A Minibinder for an LEA-2 Domain Protein from Flavobacterium

The most distinctive residue of this site is a phenylalanine near the end of a target helix, set among leucines and valines: a broad aromatic face that asks a binder for greasy, well-filled contact. The target is the late embryogenesis abundant protein LEA-2 subgroup domain-containing protein from Flavobacterium, and the binder is a minibinder of 74 residues. Everything here is computed, not measured: the structures are models, and the outcomes are predictions drawn from how a model rates each interface.

Target sequence: MEGKTILAWLGGAAVVSTLFAFKKKNEFSKVIENMTMDLRNLRNLRLRDFGTPQARVLLDLDIAFHNPTKFDMTIYSAGLITVKQIQLLYKGVLIGNALPKGEGENKFELPAYSNYVIEGITVQLSLVNVVQQFLTGGLDTNVNNYQIHTVVDALGKSWIVKQ
Starting binder sequence: NDDDEEGETEEERRRRLAEYYKLFNQLAAKMLRRIFGENGGITVEVDGDVDDDDDVDEDELLRLLPRLKAAEAQ

In silico complex, binder last:
């Protein structure tokens, strides 16, 4: 009798725990699904090895991530958000990709209604795409003409977040 | 011009492509300095042999771009 009661209680607790975890995953998914990004700044354009086939164009970005929801993404709730990939676009045209960073520099918490700013993200610009954009539609430094597309890891899966 | 034909050696082709890269990089650097530096107020650091002339020849960039795209596609 006690063995059946304990097993039923453990089975009931497992169901409740599963439903609670599922509810929390749905709440935290809303954070990622509604998270916004704002390009705050473009800095430090660097032309490296120009005049050679190894020429590179590097640009630093400051990006703010915003949680517009009432749900917290913290180490004590759903864990950290990890940025895996960053693309920079100008008026919808891909012009650059971020260089790989160390893992500790690309993880953050995002509490309810909060911002988290990652400063100094280095992107390598596609010289061909940048020149083509300049020649066909112009190019400037107005941050409002740029878009950020990111791939983030959160809640055990990968998400695409677009500005 | 005879340089458009499939008669050049591999060494001659590599030299011609290197000249295209160098010229294109010079023009693109002037463009980037003007847009980001002069017009955008962003610090521009140049590591390489780039002319300080502010003149950006858009017609020459248009001419060189397809050749660079073809080279990068390979």
């Amino acid at each position: 009798m006690e063995g059946k009661t304990i097993l039923a209680w453990l089975g009931g607790a497992a169901v409740v725990s599963t439903l609670f975890a599922f509810k929390k995953k749905n709440e935290f998914s809303k954070v990622i699904e509604n998270m916004t990004m704002d390009l705050r700044n473009l800095r430090n354009l660097r032309l490296r090895d120009f005049g050679t086939p190894q020429a590179r164009v590097l640009l630093d970005l400051d990006i703010a991530f915003h949680n517009p929801t009432k749900f917290d993404m913290t180490i004590y709730s759903a864990g950290l958000i990890t940025v895996k990939q960053i693309q920079l676009l100008y008026k919808g045209v891909l012009i650059g990709n971020a260089l790989p960073k160390g893992e500790g520099e690309n993880k953050f918490e995002l509490p309810a209604y909060s911002n988290y700013v990652i400063e100094g993200i280095t992107v390598q610009l596609s010289l061909v795409n940048v020149v083509q954009q300049f020649l066909t539609g112009g190019l400037d430094t107005n941050v409002n003409n740029y878009q950020i597309h990111t791939v983030v890891d959160a809640l055990g899966k990968s998400w695409i977040v677009k500005q | 011009n005879d340089d458009d034909e499939e008669g050049e050696t591999e060494e001659e082709r590599r030299r011609r492509l290197a000249e295209y890269y160098k010229l294109f990089n010079q023009l693109a650097a002037k463009m980037l300095r003007r847009i980001f530096g002069e017009n955008g107020g962003i610090t521009v650091e140049v590591d390489g042999d780039v002319d300080d002339d502010d003149d950006v020849d858009e017609d020459e960039l248009l001419r060189l771009l397809p050749r660079l795209k073809a080279a990068e596609a390979q």

That phenylalanine is the target's Phe134. In the starting model, the binder's first helix sets Met31 and Ile35 against it, while Phe24 and Ala28 of the same helix meet the target's Leu127. Binder Leu32 and Phe36 reach the target's strands. The binder's own strand pairs with the target's around Leu45 and Leu47, and its Glu45 forms a salt bridge with target Arg48. The second helix lays Leu61, Leu62 and Leu65 along the target helix. A second target phenylalanine, Phe50, sits in a loop and meets binder Asn25, Ala29 and Val50.

1. The first design looks at K22R + L62R. Predicted call: enhances binding. The pair becomes the incumbent. Residue 22, on the first helix, goes from grazing the target's Gly51 to resting firmly against it. Residue 62, on the second helix, touches target Leu135 both before and after. Arginine's long chain probably lets it keep that contact while carrying a charge, but the two edits arrive together and neither can be credited alone.

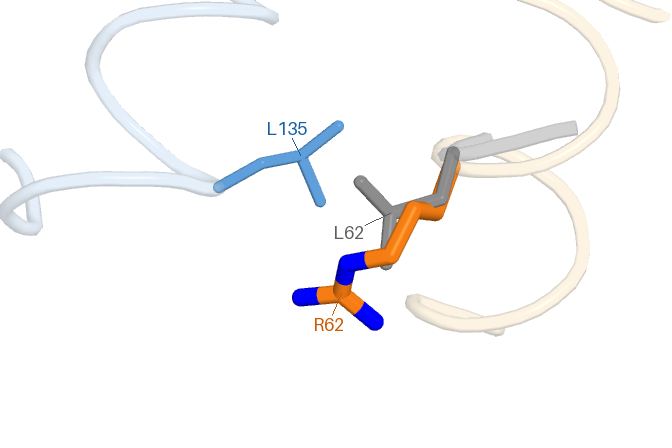
L62R beside the target's Leu135, with the old side chain in gray, the new one in orange and the target in blue. Throughout, dashed lines are the polar contacts of just the one model drawn; a bond that most other predictions lack is treated as absent in the text.

2. Engineered into the incumbent, A29S + G48E is predicted to loosen binding to the target, so the incumbent stays. Residue 29, on the first helix, touches the target's Phe50 as alanine and still does as serine. Residue 48, in a loop, loses its slight contact with Phe50 on becoming glutamate. Nearby, the binder's Asn25 gives up its hydrogen bond to the backbone of Gly51. Serine's added polarity may suit an aromatic neighbor poorly, though the pair leaves the cause unresolved.

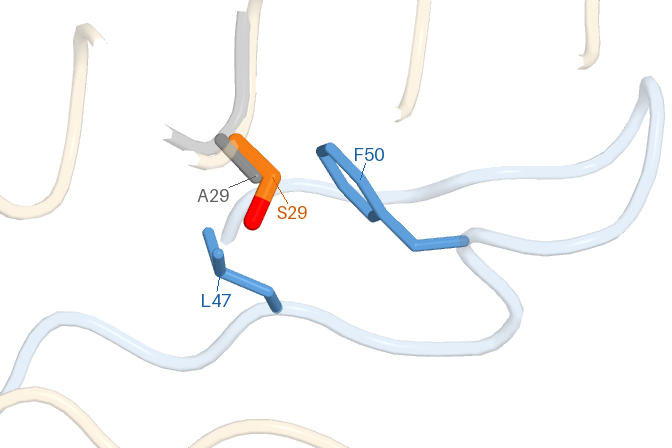
A29S beside the target's Leu47 and Phe50.

3. V56L, a loop edit, is evaluated for its effect on binding to the target, and the predicted call is neutral. The incumbent is kept. Valine 56 lies against the target's Phe134, and leucine does the same; the binder's Leu61 also comes to touch Phe134. One aliphatic side chain replaces another, so the character of the contact probably changes little.

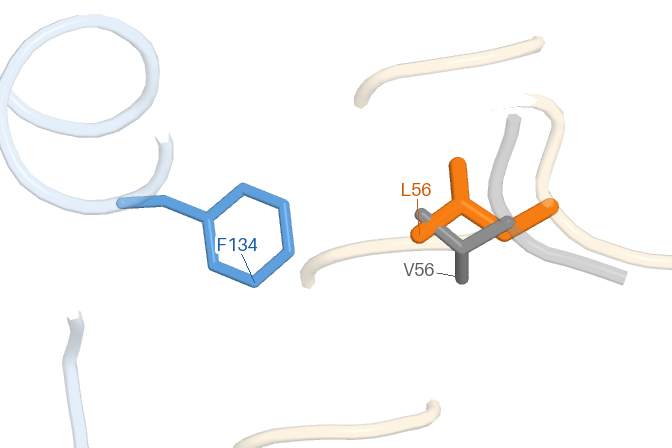
V56L beside the target's Phe134.

4. The next design looks at L32A + T43S + R62H. Predicted call: reduces binding. None of the three is carried forward. On the first helix, Leu32 fills a space between the target's Leu45, Leu47 and Val57; alanine only grazes the two leucines and loses the valine. Ser43 keeps the backbone-to-backbone hydrogen bond with Leu45, and His62 still touches Leu135. The lost greasy surface at position 32 is a likely contributor, but the edits are not separated.

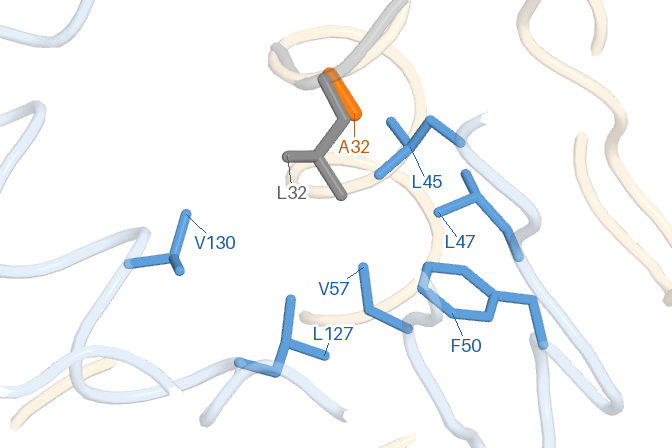
L32A beside the target's Leu45, Leu47, Phe50, Val57, Leu127 and Val130.

5. Engineered into the incumbent, A28Y is predicted to loosen binding to the target, and the incumbent stands. Ala28, on the first helix, touches only Leu127. Tyrosine reaches Phe50, Leu127 and Val131 and hydrogen-bonds to the backbone of Leu127, while the binder's Leu68 and Glu72 newly meet Val128. Yet the binder's Phe24 loses both Leu127 and Val131. The likely reason is size: the large ring seems to claim space that Phe24 was using, and the added contacts do not make up for it.

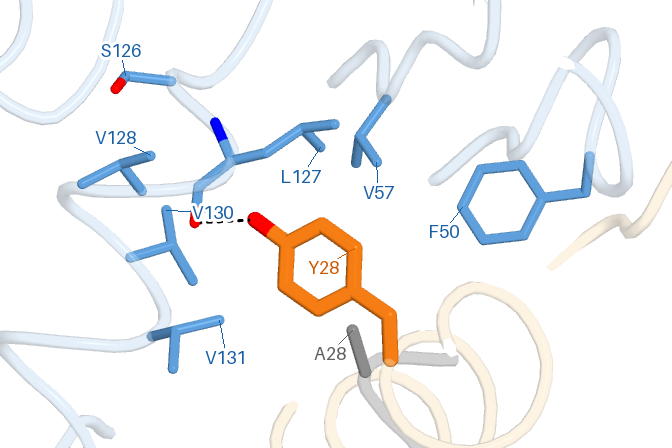
A28Y beside the target's Phe50, Val57, Ser126, Leu127, Val128, Val130 and Val131.

6. D47Q is evaluated for its effect on binding to the target, and the predicted call is neutral. The incumbent is unchanged. Binder Asp47, in a loop, lies against the target's Arg48, shares a backbone-to-backbone hydrogen bond with Leu47, and sits near the like-charged Asp49 of the target. Glutamine keeps the first two and adds backbone pairing with Asp49 and Phe50. Relief from the repulsion may be offset by losing a negative charge beside Arg48.

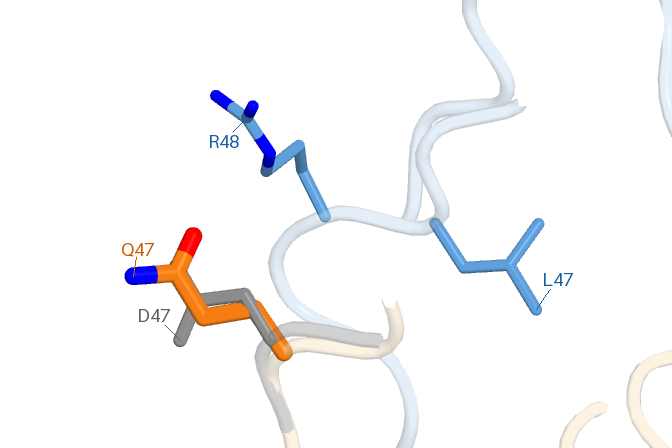
D47Q beside the target's Leu47 and Arg48.

7. This design looks at L32R + D49G + R62N. Predicted call: reduces binding, and by a large margin. The incumbent remains. Before the edits, Leu32 lies among Leu45, Leu47 and Val57, the binder's loop residue Asp49 grazes Phe50, and Arg62 rests on Leu135. Afterward the model does not settle on a trustworthy placement, so no new contacts can be read. A charged arginine in the greasy space around Leu32 is a plausible culprit, but not an isolated one.

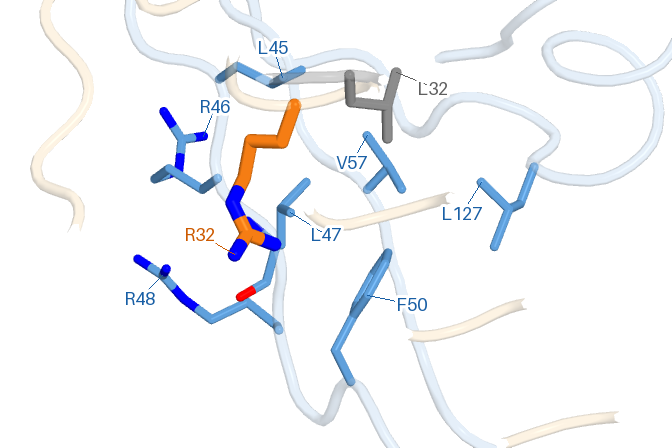
L32R laid onto the earlier design's pose, beside the target's Leu45, Arg46, Leu47, Arg48, Phe50, Val57 and Leu127.

8. Engineered into the incumbent, F36Y is predicted to preserve binding to the target. It is not carried forward. Phe36, on the first helix, touches Leu45, Leu59 and Thr141. Tyrosine keeps Leu45 and Thr141, exchanges Leu59 for Leu139, and gains a hydrogen bond to the target's Tyr146. The new polar contact and the lost greasy one perhaps roughly cancel.

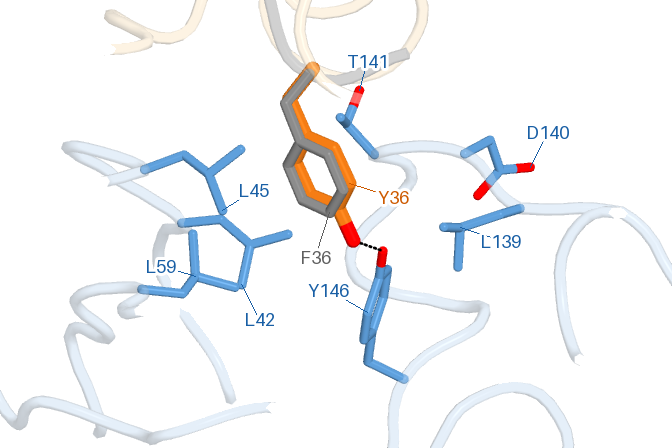
F36Y beside the target's Leu42, Leu45, Leu59, Leu139, Asp140, Thr141 and Tyr146.

9. N25S is evaluated for its effect on binding to the target, and the predicted call is favorable. Serine 25 joins the incumbent. On the first helix, Asn25 rests on Phe50 and Gly51 and hydrogen-bonds to the backbone of Gly51. Serine keeps the hydrogen bond and the Phe50 contact, while the binder's Tyr21 moves onto Gly51. Elsewhere Ala29 loses Phe50, and Leu65 and Lys69 lose Val128. Serine's smaller size may be what makes room for the tyrosine, without giving up the polar link.

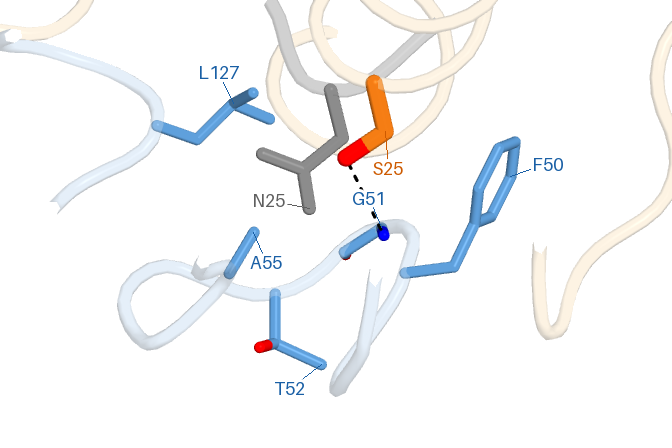
N25S beside the target's Phe50, Gly51, Thr52, Ala55 and Leu127.

10. The next design looks at D55E. Predicted call: does nothing to binding. The incumbent holds. This loop residue has no steady contact with the target as aspartate, and none as glutamate. Leu65 and Lys69 of the binder do regain Val128, without a visible benefit. Since the charge is unchanged and the position stands away from the interface, a neutral result is unsurprising.

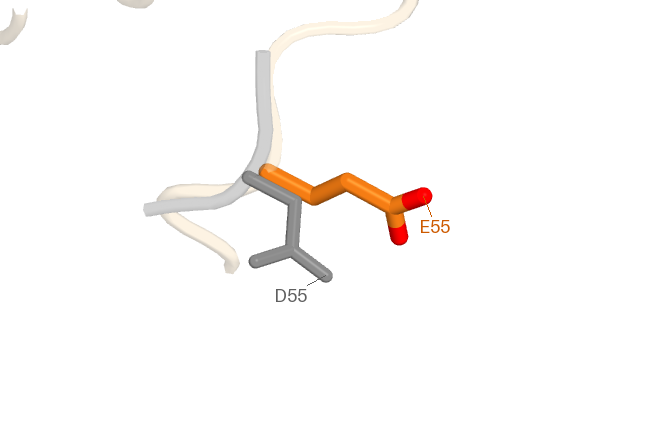
D55E, with no target residue close enough to be drawn.

11. Engineered into the incumbent, L61R + R62Q + E72K is predicted to loosen binding to the target severely, and all three are dropped. On the second helix, Leu61 rests on Val131 and Leu135, Arg62 touches Leu135 and hydrogen-bonds to its backbone, and Glu72 grazes Pro53. All of these contacts vanish. So do those of Tyr21 with Gly51, Phe24 with Val128 and Val46 with Phe50, though Ala29 gains Phe50 and Phe36 gains Leu59. A charge replacing leucine against valine and leucine is a likely part of the harm; the shares of the three edits remain unknown.

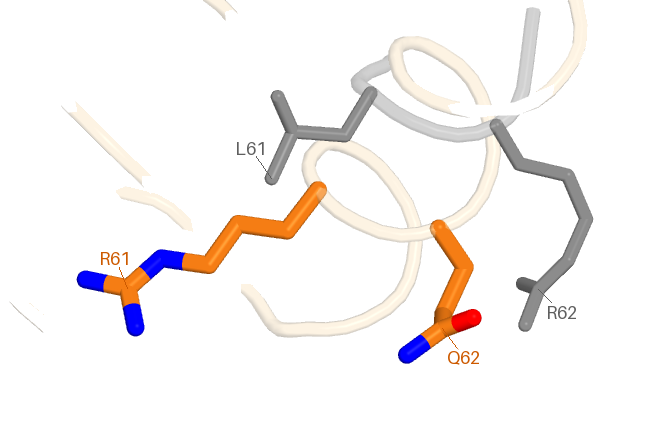
L61R + R62Q, with the old binder laid onto the new pose and no target residue close enough to be drawn.

12. V56F + L68V + E72Q is evaluated for its effect on binding to the target, and the predicted call is favorable. All three enter the incumbent. Loop residue 56, which as valine now only skims Phe134, rests firmly on it as phenylalanine. On the second helix, Val68 lightly meets Val128 where leucine had no steady contact, and Gln72 hydrogen-bonds to the backbone of Pro53, which Glu72 merely grazed. Lys69 gains Val128, while Leu61 loses Leu135. A larger aromatic side chain facing Phe134 probably helps, but the gain belongs to the set.

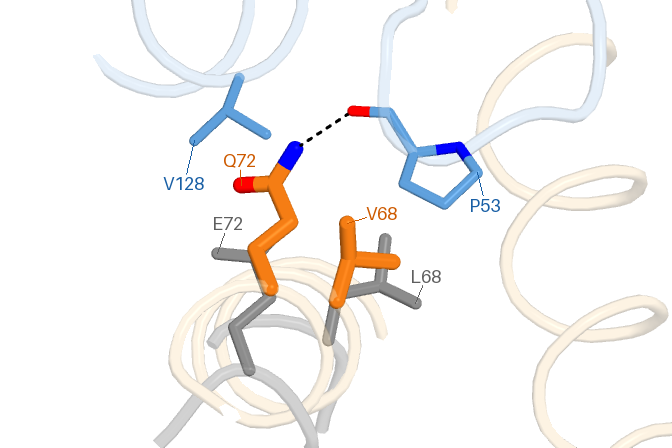
E72Q + L68V beside the target's Pro53 and Val128.

13. This design looks at F56V + R62L + Q72E, which returns three positions to their starting residues. Predicted call: reduces binding. The incumbent stays. Val56 loses Phe134. Leu62 still touches Leu135 but lacks arginine's hydrogen bond to its backbone. Glu72 loses the hydrogen bond to Pro53 and only grazes Pro53 and Val128. Leu61 regains Leu135 as Glu58 loses it. Fewer polar links and a smaller side chain at 56 plausibly add up, in unknown proportions.

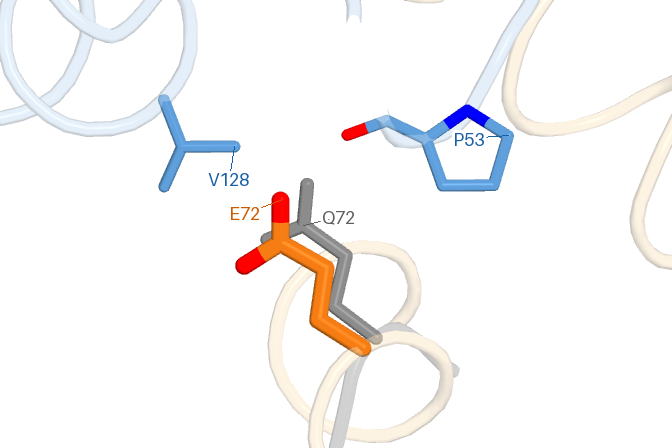
Q72E beside the target's Pro53 and Val128.

14. Engineered into the incumbent, Q26L + T43S + E58H is predicted to loosen binding to the target, and none is kept. On the first helix, Leu26 gains Gly51, where glutamine had grazed Phe50. Ser43 preserves the backbone pairing with Leu45. On the second helix, His58 holds Phe134 but loses Leu135. Around them, Arg22 gains Gly51 as Tyr21 loses it, Ala29 gains Phe50, Leu32 exchanges Leu45 for Val57, and Phe36 loses Leu139. With gains and losses so mixed, the contacts do not explain the result.

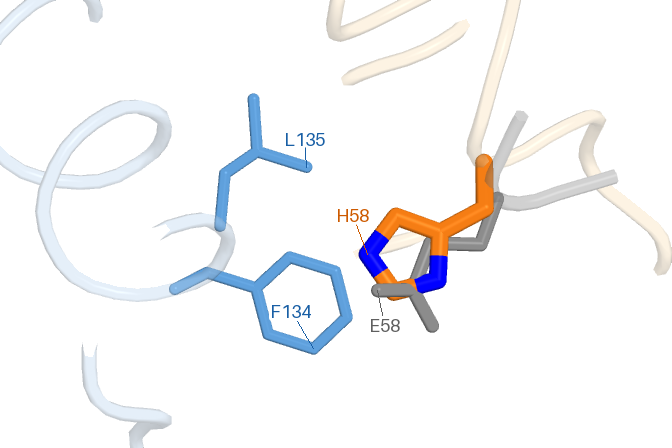
E58H beside the target's Phe134 and Leu135.

15. G40H + Q72F is evaluated for its effect on binding to the target, and the predicted call is unfavorable. The incumbent is retained. Residue 40, on the first helix, goes from grazing Thr141 as glycine to resting on it as histidine. At the second helix's Phe72, contact with Pro53 and Val128 replaces glutamine's hydrogen bond to the Pro53 backbone. Losing that polar link may matter more than the added surface, though the histidine could equally be at fault.

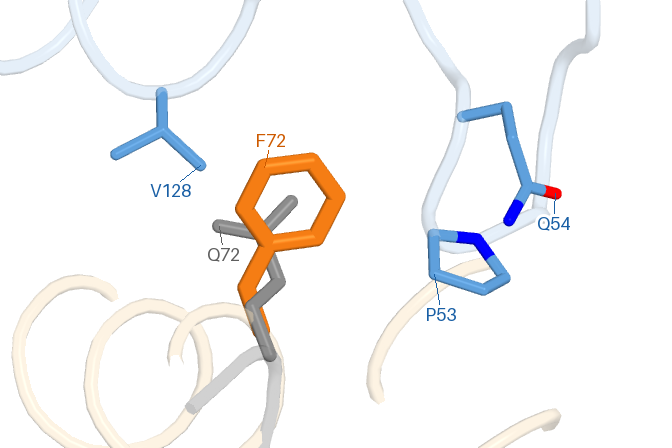
Q72F beside the target's Pro53, Gln54 and Val128.

16. The next design looks at S25I + A29L + I42E. Predicted call: reduces binding, and strongly. The incumbent is untouched. On the first helix, Ile25 holds Phe50 and gains Leu127 but loses serine's hydrogen bond to the Gly51 backbone, and Leu29 rests on Leu47, which alanine only grazed. In the loop, Ile42 gives up Leu42, Arg43 and Thr141, and Glu42 merely skims Asn44. Tyr21 loses Gly51, Thr52 and Pro53, while Arg22 and Gln26 gain Phe50 and Leu65 gains Val131. Bulkier residues at 25 and 29 may crowd out Tyr21, but the edits are not separated.

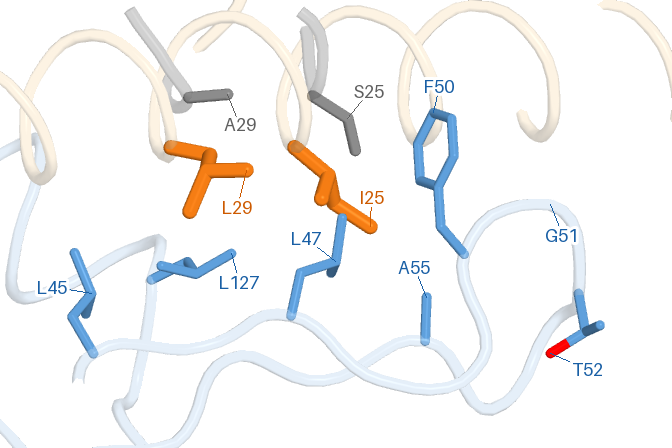
S25I + A29L beside the target's Leu45, Leu47, Phe50, Gly51, Thr52, Ala55 and Leu127.

17. Engineered into the incumbent, F56H is predicted to loosen binding to the target, so Phe56 stays. The loop phenylalanine rests on Phe134; histidine has no steady contact there. Tyr21 also loses Gly51, Leu32 exchanges Leu45 for Val57, and Phe36 exchanges Leu139 for Leu59. This is a lone edit, so the loss is its own, and histidine's greater polarity is a likely reason.

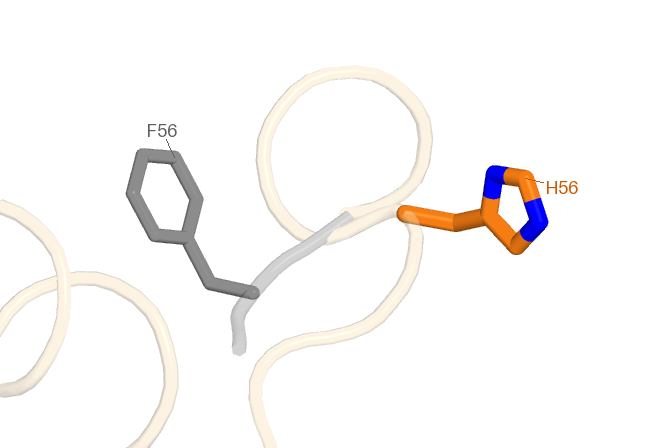
F56H, with the old binder laid onto the new pose and no target residue close enough to be drawn.

The overall best is therefore the design that introduced V56F + L68V + E72Q, on top of K22R + L62R and N25S. It is predicted to bind far better than the starting design.

Final binder sequence: NDDDEEGETEEERRRRLAEYYRLFSQLAAKMLRRIFGENGGITVEVDGDVDDDDDFDEDELRRLLPRVKAAQAQ

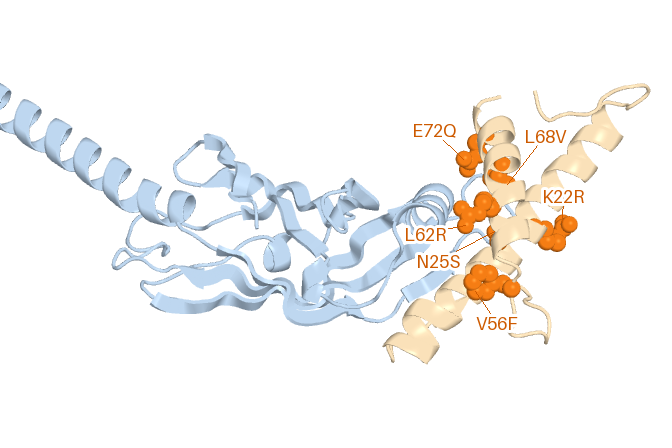
The whole final complex, with the target in pale blue, the binder in pale orange and the side chains that differ from the start as orange spheres.

What this target wants, as far as the predictions favor anything, is a greasy core with a few well-placed polar links at its edge. Around Phe134 and the target helix, the binder's Phe24, Met31, Ile35 and Leu61 supply the core, and Phe56 adds an aromatic partner. Leucine at 56 matches valine, while histidine is worse than phenylalanine on its own evidence. Leu32 and Ile42 face the target's strands and nearby loops; every replacement tried there falls in a losing combination, so keeping them aliphatic is prudent rather than proven.

Size matters on the first helix. Position 28 favors alanine over tyrosine, and alanine at 29 looks the safer choice. Position 25 favors a small polar serine that bonds to the Gly51 backbone and leaves Tyr21 in place. On the second helix, Arg62 and Gln72 each reach a target backbone, and every departure from them fares worse, though always in company. The strand pairing and the salt bridge from Glu45 to Arg48 persist in the final model; Glu45 itself is never tested.

Positions 36, 47 and 55 tolerate the single conservative edits tried. The things to avoid are charge within the greasy core, bulk where the first helix runs close to the target, and the assumption that more contacts mean tighter predicted binding.